# Editing a nanobody against a VOC domain protein

Our target is a VOC domain-containing protein from Actinomycetota, possibly just one domain of the full protein. The site we are looking at is a mostly helical surface with adjoining loops, where charged and nonpolar residues lie side by side.

Here is the target: MPRTIFVDLPVEDLDASRAFSTALGSSVDPRCSDDSAACVVVDETICVMLLTRARSSDSITGEVGDPGATEVISALSASSREEVGDLLARALGADGQPWRPVMDEDSVYGASVQEPDGHVWEFFVMGAPVMEAPAT

And here is our starting binder, a nanobody: EVQLVESGGGLVQPGGSLRLSCAASGRTNSVDYYGWFRQAPGQEREFVALISTNGGRTDYSDSAKGRFTISRDNAKNTVYLQMNSLKPEDTGVYFCAAFNLVGDRSVYWGQGTQVTVSS

This is the structural model for those sequences.
Amino acid sequence: MPRTIFVDLPVEDLDASRAFSTALGSSVDPRCSDDSAACVVVDETICVMLLTRARSSDSITGEVGDPGATEVISALSASSREEVGDLLARALGADGQPWRPVMDEDSVYGASVQEPDGHVWEFFVMGAPVMEAPAT
Amino acid sequence: EVQLVESGGGLVQPGGSLRLSCAASGRTNSVDYYGWFRQAPGQEREFVALISTNGGRTDYSDSAKGRFTISRDNAKNTVYLQMNSLKPEDTGVYFCAAFNLVGDRSVYWGQGTQVTVSS
């Protein structure tokens, strides 16, 4: 049986975070969503639980993390350089901010955005530039 | 510095059609993508459609797919959104956006055009 990951992220404005997620092509599962939580389906086995900061605080011992600090970068594979660009444009249009410059290295092409709540997303593709070069 | 002016909004009955236009001016040669976004009162702005300036590749939100078509007239620097089978849920202000992703990753917005689908 394949495992499923649920990543719980605290957010200040649940409606804004839901709109960001759907702009990137994820869907919201209403069966596990309510006014304090949104169940975002990123892929068949990848879910993100967006929780209001109050709901997050009730679920942990200790403090909800500082939005100004980066502990986690959530990196999603993309199928092409073009898809990386599409995702970056969609995220910026949904009030994401650019986080670091586009990464164009020998083995990886990637882009990153930061949500208003400080959560960082990356989109990347591996190895594509070498395979696309014309034969000489 | 890209200026965008939307037009073509209006009142339409459910099932009807509208064609939105977005005239772009200024430093348009640096734009990598154009897009349409919409916002209903009290709601967050949501993605509708995207078109690349290189090759004209398009992408759509789930709610727009199959009903809306984004296109571009390169000679006129104009982006269109053909909206068919309109529903009351499509009501909102439609914004054109221009993206400079390769350069400074800037986004430029138009002032928006109102679309109202009344039952």

Every structure and binding outcome here is computed, and none is measured.

At the start, the binder's three loops, CDR1, CDR2 and CDR3, gather along the target helix that includes Glu82 through Gly93, and framework residues extend the contact. A script chooses the edits, applying each set to the best design so far.

## p.Arg57Val/p.Phe99Lys

We compare the p.Arg57Val/p.Phe99Lys variant with the starting design, and its predicted binding is worse. In CDR2, Arg57 lies against target Glu82 and forms a salt bridge with Asp86. In CDR3, Phe99 covers target Ala89, Leu92 and Gly93.

The variant cannot be placed reliably. Losing a charge pair could hurt, as could putting lysine on a nonpolar patch, but we cannot separate the two. We keep the starting design.

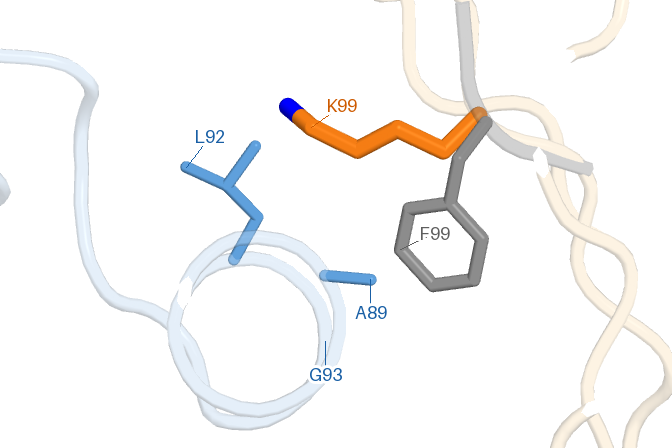
Here p.Phe99Lys is overlaid on the earlier pose near target Ala89, Leu92 and Gly93, with the old side chain gray, the new one orange and target residues blue. Dashes in these pictures mark polar contacts in a single prediction; the text follows the consensus of the predictions, so the two can differ.

## p.Leu50Tyr/p.Asp59Glu

The pair p.Leu50Tyr/p.Asp59Glu is predicted to disfavor complex formation. Both positions belong to CDR2, where Leu50 rests on target Asp86 and Ala89, and Asp59 pairs with target Arg90 despite the nearby Asp86. Both replacements are larger, so crowding is plausible, though we have no trustworthy pose to check. Neither edit stays.

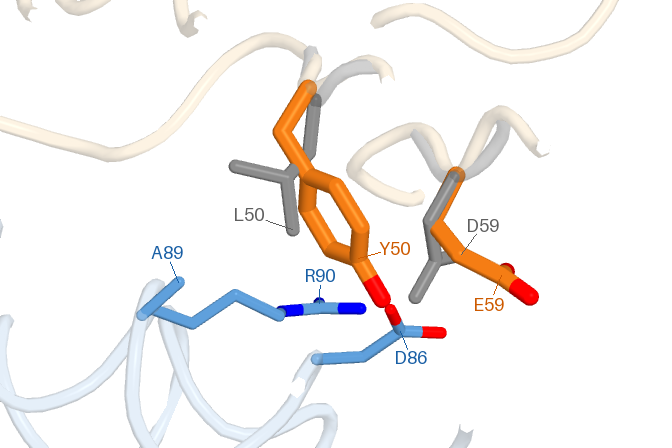
The p.Leu50Tyr/p.Asp59Glu variant is laid onto the earlier pose beside target Asp86, Ala89 and Arg90.

## p.Tyr33Arg/p.Asp59Arg/p.Arg105Tyr

The computed binding verdict on p.Tyr33Arg/p.Asp59Arg/p.Arg105Tyr: greatly improved. In CDR1, Tyr33 touches target Gly85 and hydrogen-bonds to Asp86. Arginine keeps the Gly85 contact, forms salt bridges with target Glu82 and Asp86, and hydrogen-bonds to the Glu82 backbone. Those acids sit a helical turn apart, a natural setting for a long, positive side chain.

Binder Arg59 gives up the salt bridge to target Arg90 and leans on Asp86. In CDR3, Tyr105 retains contact with target Pro98 and the Arg100 backbone, adding Pro101 and Val102, whose backbone it also hydrogen-bonds. We cannot assign the credit to any one edit, and all three go forward.

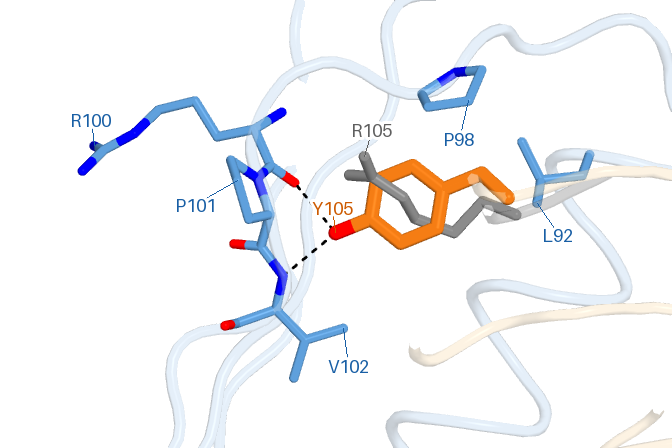
We see p.Arg105Tyr among target Leu92, Pro98, Arg100, Pro101 and Val102.

## p.Arg33Asn

Modelled binding with p.Arg33Asn worsens sharply, and no dependable pose emerges. Asparagine is short and neutral, so it cannot reproduce the salt bridges to target Glu82 and Asp86. This lone edit suggests that arginine's charge, reach or both matter, and Arg33 stays.

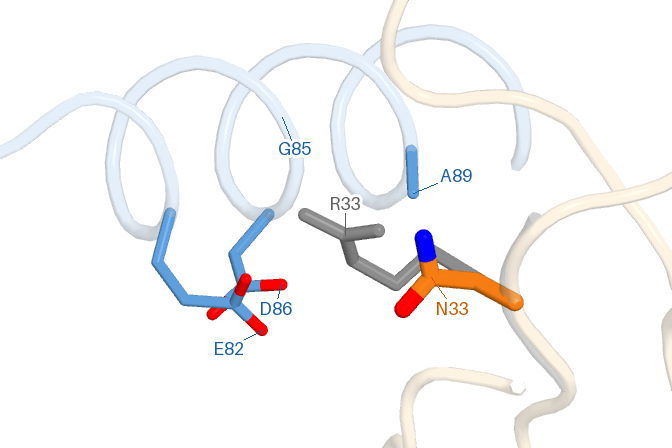
The p.Arg33Asn edit is superimposed on the earlier pose by target Glu82, Gly85, Asp86 and Ala89.

## p.Arg57Ser/p.Tyr105Gln

Set against the best design so far, the p.Arg57Ser/p.Tyr105Gln variant is predicted to bind better. Binder Arg57 by now only rests against target Glu82, whereas serine hydrogen-bonds to it. Binder Gln105 keeps target Pro98 and picks up Leu88, while losing tyrosine's backbone hydrogen bonds and its contacts with Pro101 and Val102.

The serine's bond may outweigh those losses, or glutamine may simply fit more easily. We carry both forward.

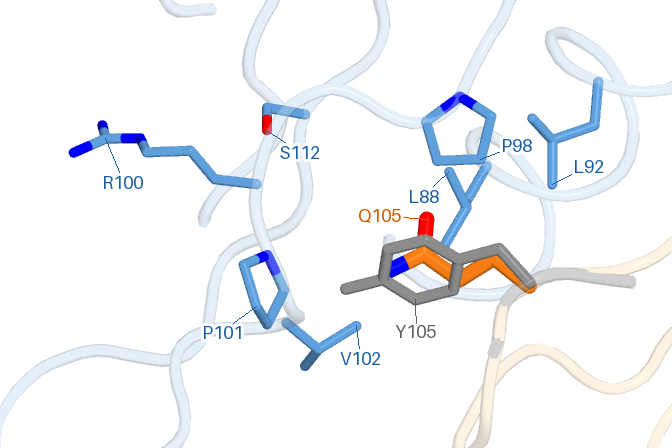
Here p.Tyr105Gln appears with target residues including Leu88, Pro98, Arg100, Pro101 and Val102.

## p.Arg33Ile

The edit p.Arg33Ile is expected to strongly disfavor complex formation. Isoleucine's branched hydrocarbon can replace neither the salt bridge to target Asp86 nor the hydrogen bond to the Glu82 backbone. That is the likely cost, although the variant's placement is uncertain. We retain arginine.

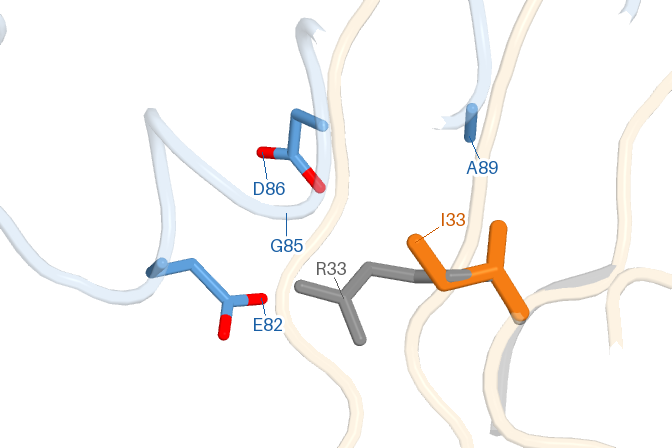
The p.Arg33Ile variant is overlaid on the earlier pose near target Glu82, Gly85, Asp86 and Ala89.

## p.Leu50Arg

The predicted binding verdict on p.Leu50Arg: much worsened. Binder Leu50 sits against target Asp86, Ala89 and Arg90. You might expect arginine to pair with that acid, but the variant finds no convincing pose. Perhaps it is too long for the space, or repelled by target Arg90. Leucine remains.

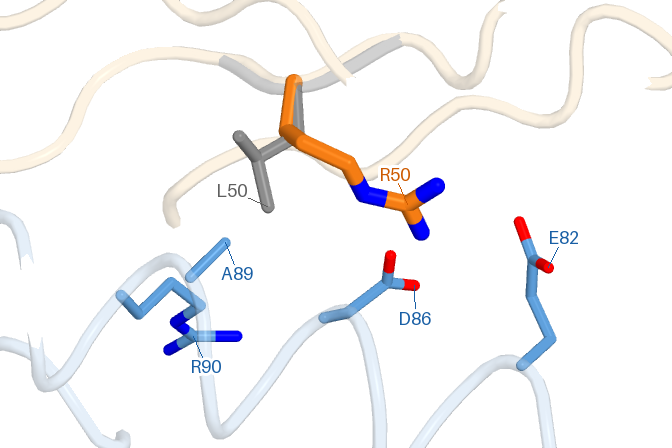
Here p.Leu50Arg is laid onto the earlier pose beside target Glu82, Asp86, Ala89 and Arg90.

## p.Arg33Tyr/p.Phe99Ile/p.Ser106Pro

Computed binding with p.Arg33Tyr/p.Phe99Ile/p.Ser106Pro falls steeply. The edits remove the charge facing target Asp86, shrink the side chain over target Ala89 and Leu92, and put proline into CDR3. Binder Ser106 has no lasting target contact, but proline could reshape its loop. With the pose unresolved, we cannot apportion blame, and we drop all three.

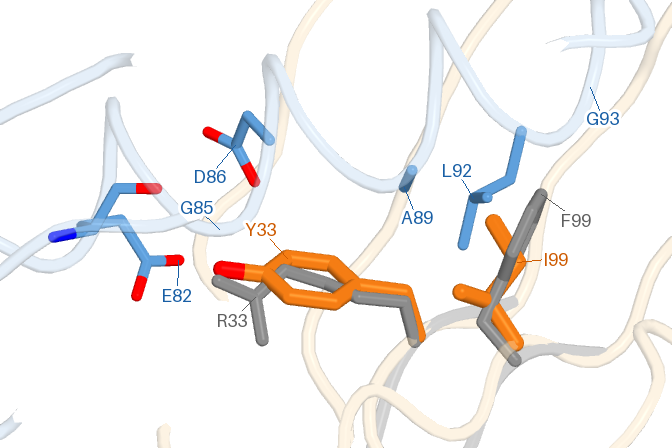
The p.Arg33Tyr/p.Phe99Ile edits are overlaid on the earlier pose along target Glu82, Gly85, Asp86, Ala89, Leu92 and Gly93.

## p.Arg33Asn, alongside Ser57 and Gln105

The p.Arg33Asn edit returns, now in the binder carrying Ser57 and Gln105, and its predicted binding is far worse. The nanobody adopts a different pose, in which Asn33 makes no consistent contact. Arginine's hold on target Glu82, Gly85 and Asp86 therefore seems to help position the whole binder. We discard the edit.

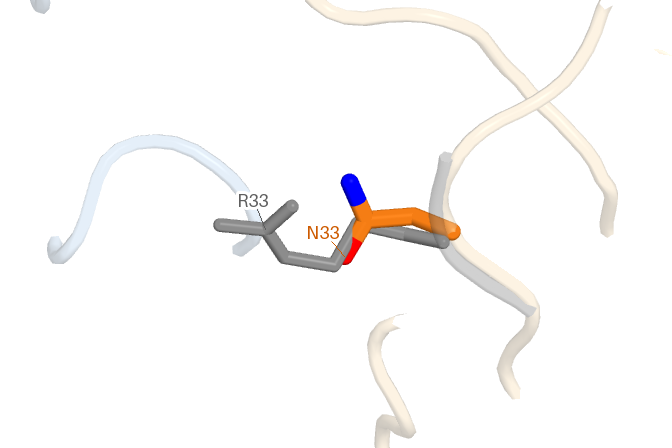
We see p.Arg33Asn with the old binder laid onto the new pose and no target residue close enough to draw.

## p.Arg33Leu/p.Leu101Phe

Together, p.Arg33Leu/p.Leu101Phe are predicted to weigh heavily against complex formation. Again the pose changes. Binder Leu33 only grazes target Leu92, and the bonds to the acids are gone. In CDR3, Leu101 contacts target Gly85, Leu88 and Ala89, while its replacement meets Leu88 and Pro98. Given the earlier variants, losing arginine could be explanation enough, so phenylalanine's own effect is unknown. Neither is kept.

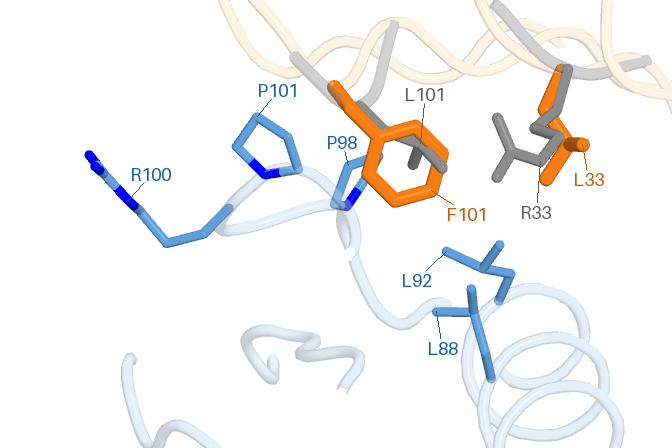
Here p.Arg33Leu/p.Leu101Phe is shown with the old binder laid onto the new pose, near target Leu88, Leu92, Pro98, Arg100 and Pro101.

## p.Arg59Asp

The modelled binding verdict on p.Arg59Asp: greatly improved. Binder Arg59 has a salt bridge with target Asp86 but lies close to the positive Arg90. Aspartate reverses that arrangement, pairing with Arg90 while tolerating Asp86. The backbone of binder Tyr60 also gains a hydrogen bond to target Arg90, binder Ser57 settles against Glu82, and binder Leu50 loses its Arg90 contact.

Target Arg90 appears to be the more valuable partner here, perhaps because binder Arg33 already engages Asp86. Notice that this restores the starting residue: a winning group of edits can include one that is better undone. Asp59 goes forward.

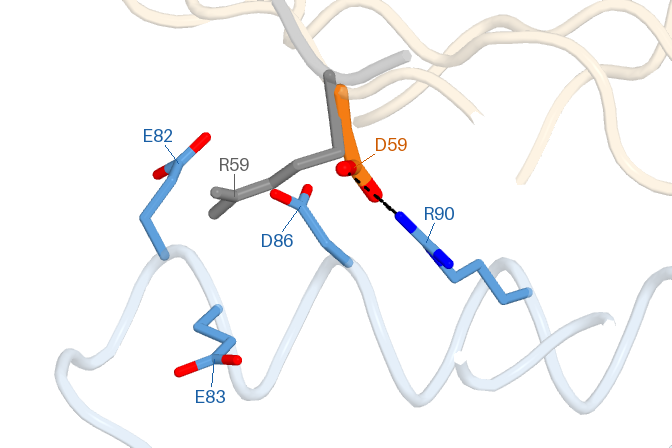
The p.Arg59Asp edit is shown beside target Glu82, Glu83, Asp86 and Arg90.

## p.Arg33Tyr/p.Ser52Asn/p.Phe99Ile

Predicted binding with p.Arg33Tyr/p.Ser52Asn/p.Phe99Ile worsens. Binder Tyr33 lies across target Gly85, Asp86 and Ala89 and hydrogen-bonds to the Asp86 backbone, but the salt bridges vanish. Position 52 in CDR2 only brushes target Glu82 either way, and binder Ile99 keeps Ala89 without reaching Leu92 or Gly93.

Binder Leu50 and Ser57 also lose their packing against target Asp86 and Glu82, respectively. The missing charge is a plausible cause, though it is not isolated here. We keep none of these edits.

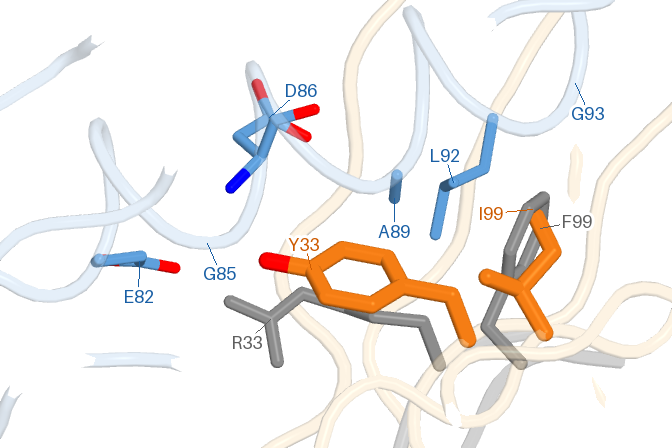
We see p.Arg33Tyr/p.Phe99Ile along target Glu82, Gly85, Asp86, Ala89, Leu92 and Gly93.

## p.Ser57Arg/p.Phe99Val/p.Val102Ser

Compared with the best design so far, p.Ser57Arg/p.Phe99Val/p.Val102Ser gives roughly equivalent computed binding. Binder Arg57 touches target Glu82 without serine's hydrogen bond, and Val99 reaches only target Ala89. The binder's own Val102, in CDR3, just skims target Tyr109, and serine there makes no persistent contact.

Binder Arg33 gains target Ala89 but loses its Glu82 salt bridge. The contacts do not explain why these losses cost so little. With no gain, the edits are left behind.

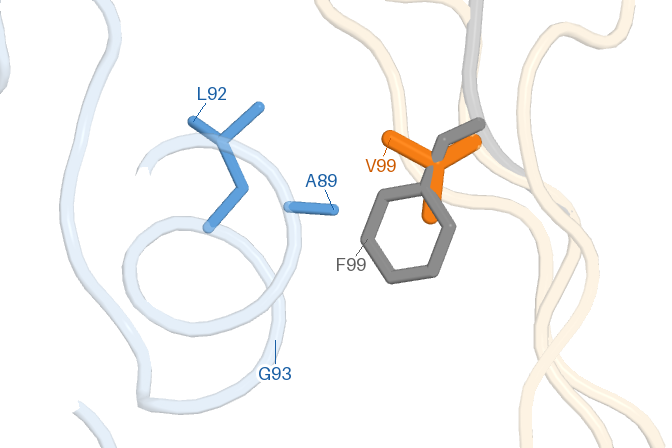
Here p.Phe99Val faces target Ala89, Leu92 and Gly93.

## p.Gln105Met

The edit p.Gln105Met is expected to leave complex formation about unchanged. Glutamine here touches target Pro98 and hydrogen-bonds to the Arg100 backbone. Methionine trades that bond for nonpolar contact across target Leu88, Leu92, Pro98, Val102 and Ala111, and binder Gly103 gains a backbone hydrogen bond with target Val102.

Meanwhile, binder Leu101 lets go of target Leu88 and Ala89, and binder Val107 leaves Leu92. Gains and losses seem to cancel, so Gln105 stays.

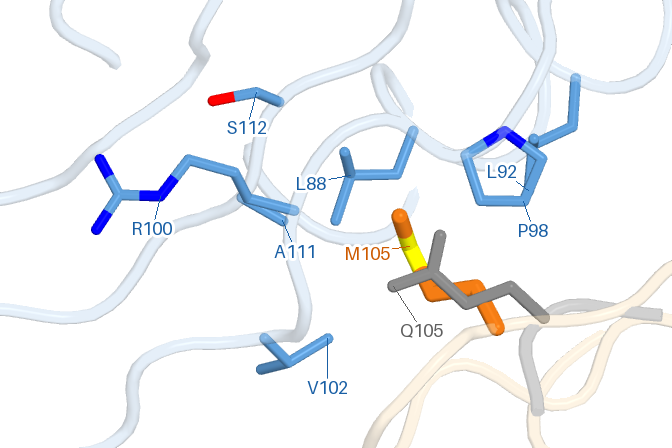
The p.Gln105Met edit appears among target residues including Leu88, Leu92, Pro98, Val102 and Ala111.

## p.Leu50Asn/p.Gln105Ile

The computed binding verdict on p.Leu50Asn/p.Gln105Ile: worsened. Binder Asn50 hydrogen-bonds to target Asp86 in place of leucine's packing on Asp86 and Ala89. Binder Ile105 contacts target Leu92, Pro98 and Val102 but loses the Arg100 backbone bond.

Elsewhere, binder Arg33 now touches target Asp86 without a salt bridge, Ser57 loses its bond to target Glu82, and Leu101 leaves target Ala89. Asparagine may disturb the network around the acids, but either edit could contribute. Both are dropped.

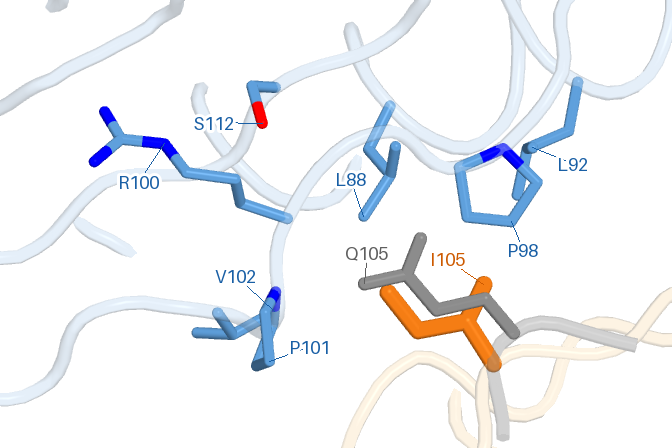
We see p.Gln105Ile near target residues including Leu92, Pro98, Arg100 and Val102.

## p.Phe99Ile

Modelled binding with p.Phe99Ile holds about level. Isoleucine keeps target Ala89 and gives up Leu92 and Gly93. Binder Arg33 gains contact with Ala89, while Ser57 loses its packing on target Glu82 and Gln105 its bond to the target Arg100 backbone.

So the aromatic ring appears dispensable, which suggests that earlier variants containing Ile99 suffered from their other edits or from the combination. Without an improvement, Phe99 remains.

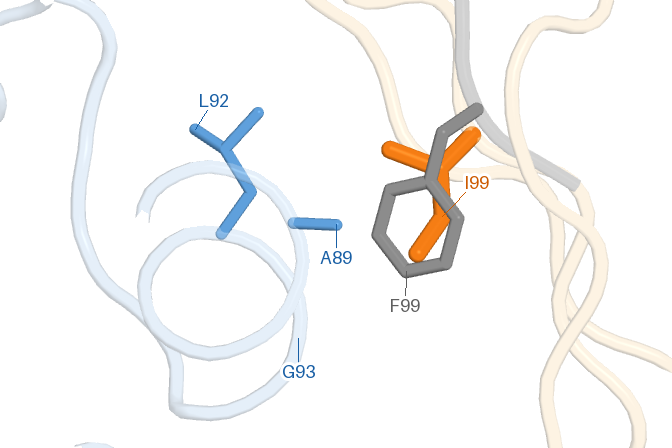
Here p.Phe99Ile is shown with target Ala89, Leu92 and Gly93.

## The overall best: p.Tyr33Arg/p.Arg57Ser/p.Arg105Gln

Our best design is the one reached with p.Arg59Asp. It differs from the start by p.Tyr33Arg/p.Arg57Ser/p.Arg105Gln, has a confidently modelled interface, and is predicted to bind far better.

Here is its sequence: EVQLVESGGGLVQPGGSLRLSCAASGRTNSVDRYGWFRQAPGQEREFVALISTNGGSTDYSDSAKGRFTISRDNAKNTVYLQMNSLKPEDTGVYFCAAFNLVGDQSVYWGQGTQVTVSS

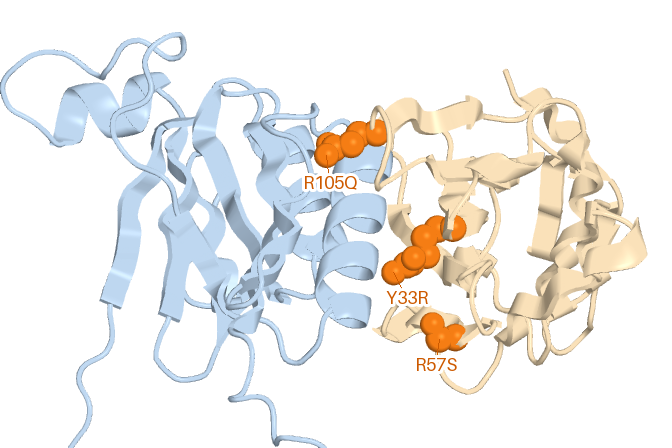
The whole final complex shows the target in pale blue and the binder in pale orange, with the side chains from p.Tyr33Arg/p.Arg57Ser/p.Arg105Gln as orange spheres.

## What this target wants from a binder

Above all, the predictions favor charges matched to particular spots on the target helix: binder Arg33 facing Glu82 and Asp86, and binder Asp59 facing Arg90. They also favor leucine at binder position 50, against target Asp86 and Ala89. Every variant replacing it fares worse, although only arginine is tested alone. Binder Ser57 and Gln105 are favored as a pair, hydrogen-bonding to target Glu82 and the Arg100 backbone.

Binder Phe99, Leu101 and Val107 cover the nonpolar patch around target Leu88, Ala89 and Leu92. CDR3 has some freedom, since position 99 tolerates smaller hydrophobic residues and position 105 tolerates methionine. The framework adds Phe37 and Trp109 on target Gly93, Phe47 on target Ala23 and Arg90, and Arg45 paired with target Asp95, though no edit tests these.

The predictions argue against neutral replacements for binder Arg33, against arginine at 50 or 59, and more tentatively against lysine at 99. They also suggest judging each new contact by what it costs the residues around it.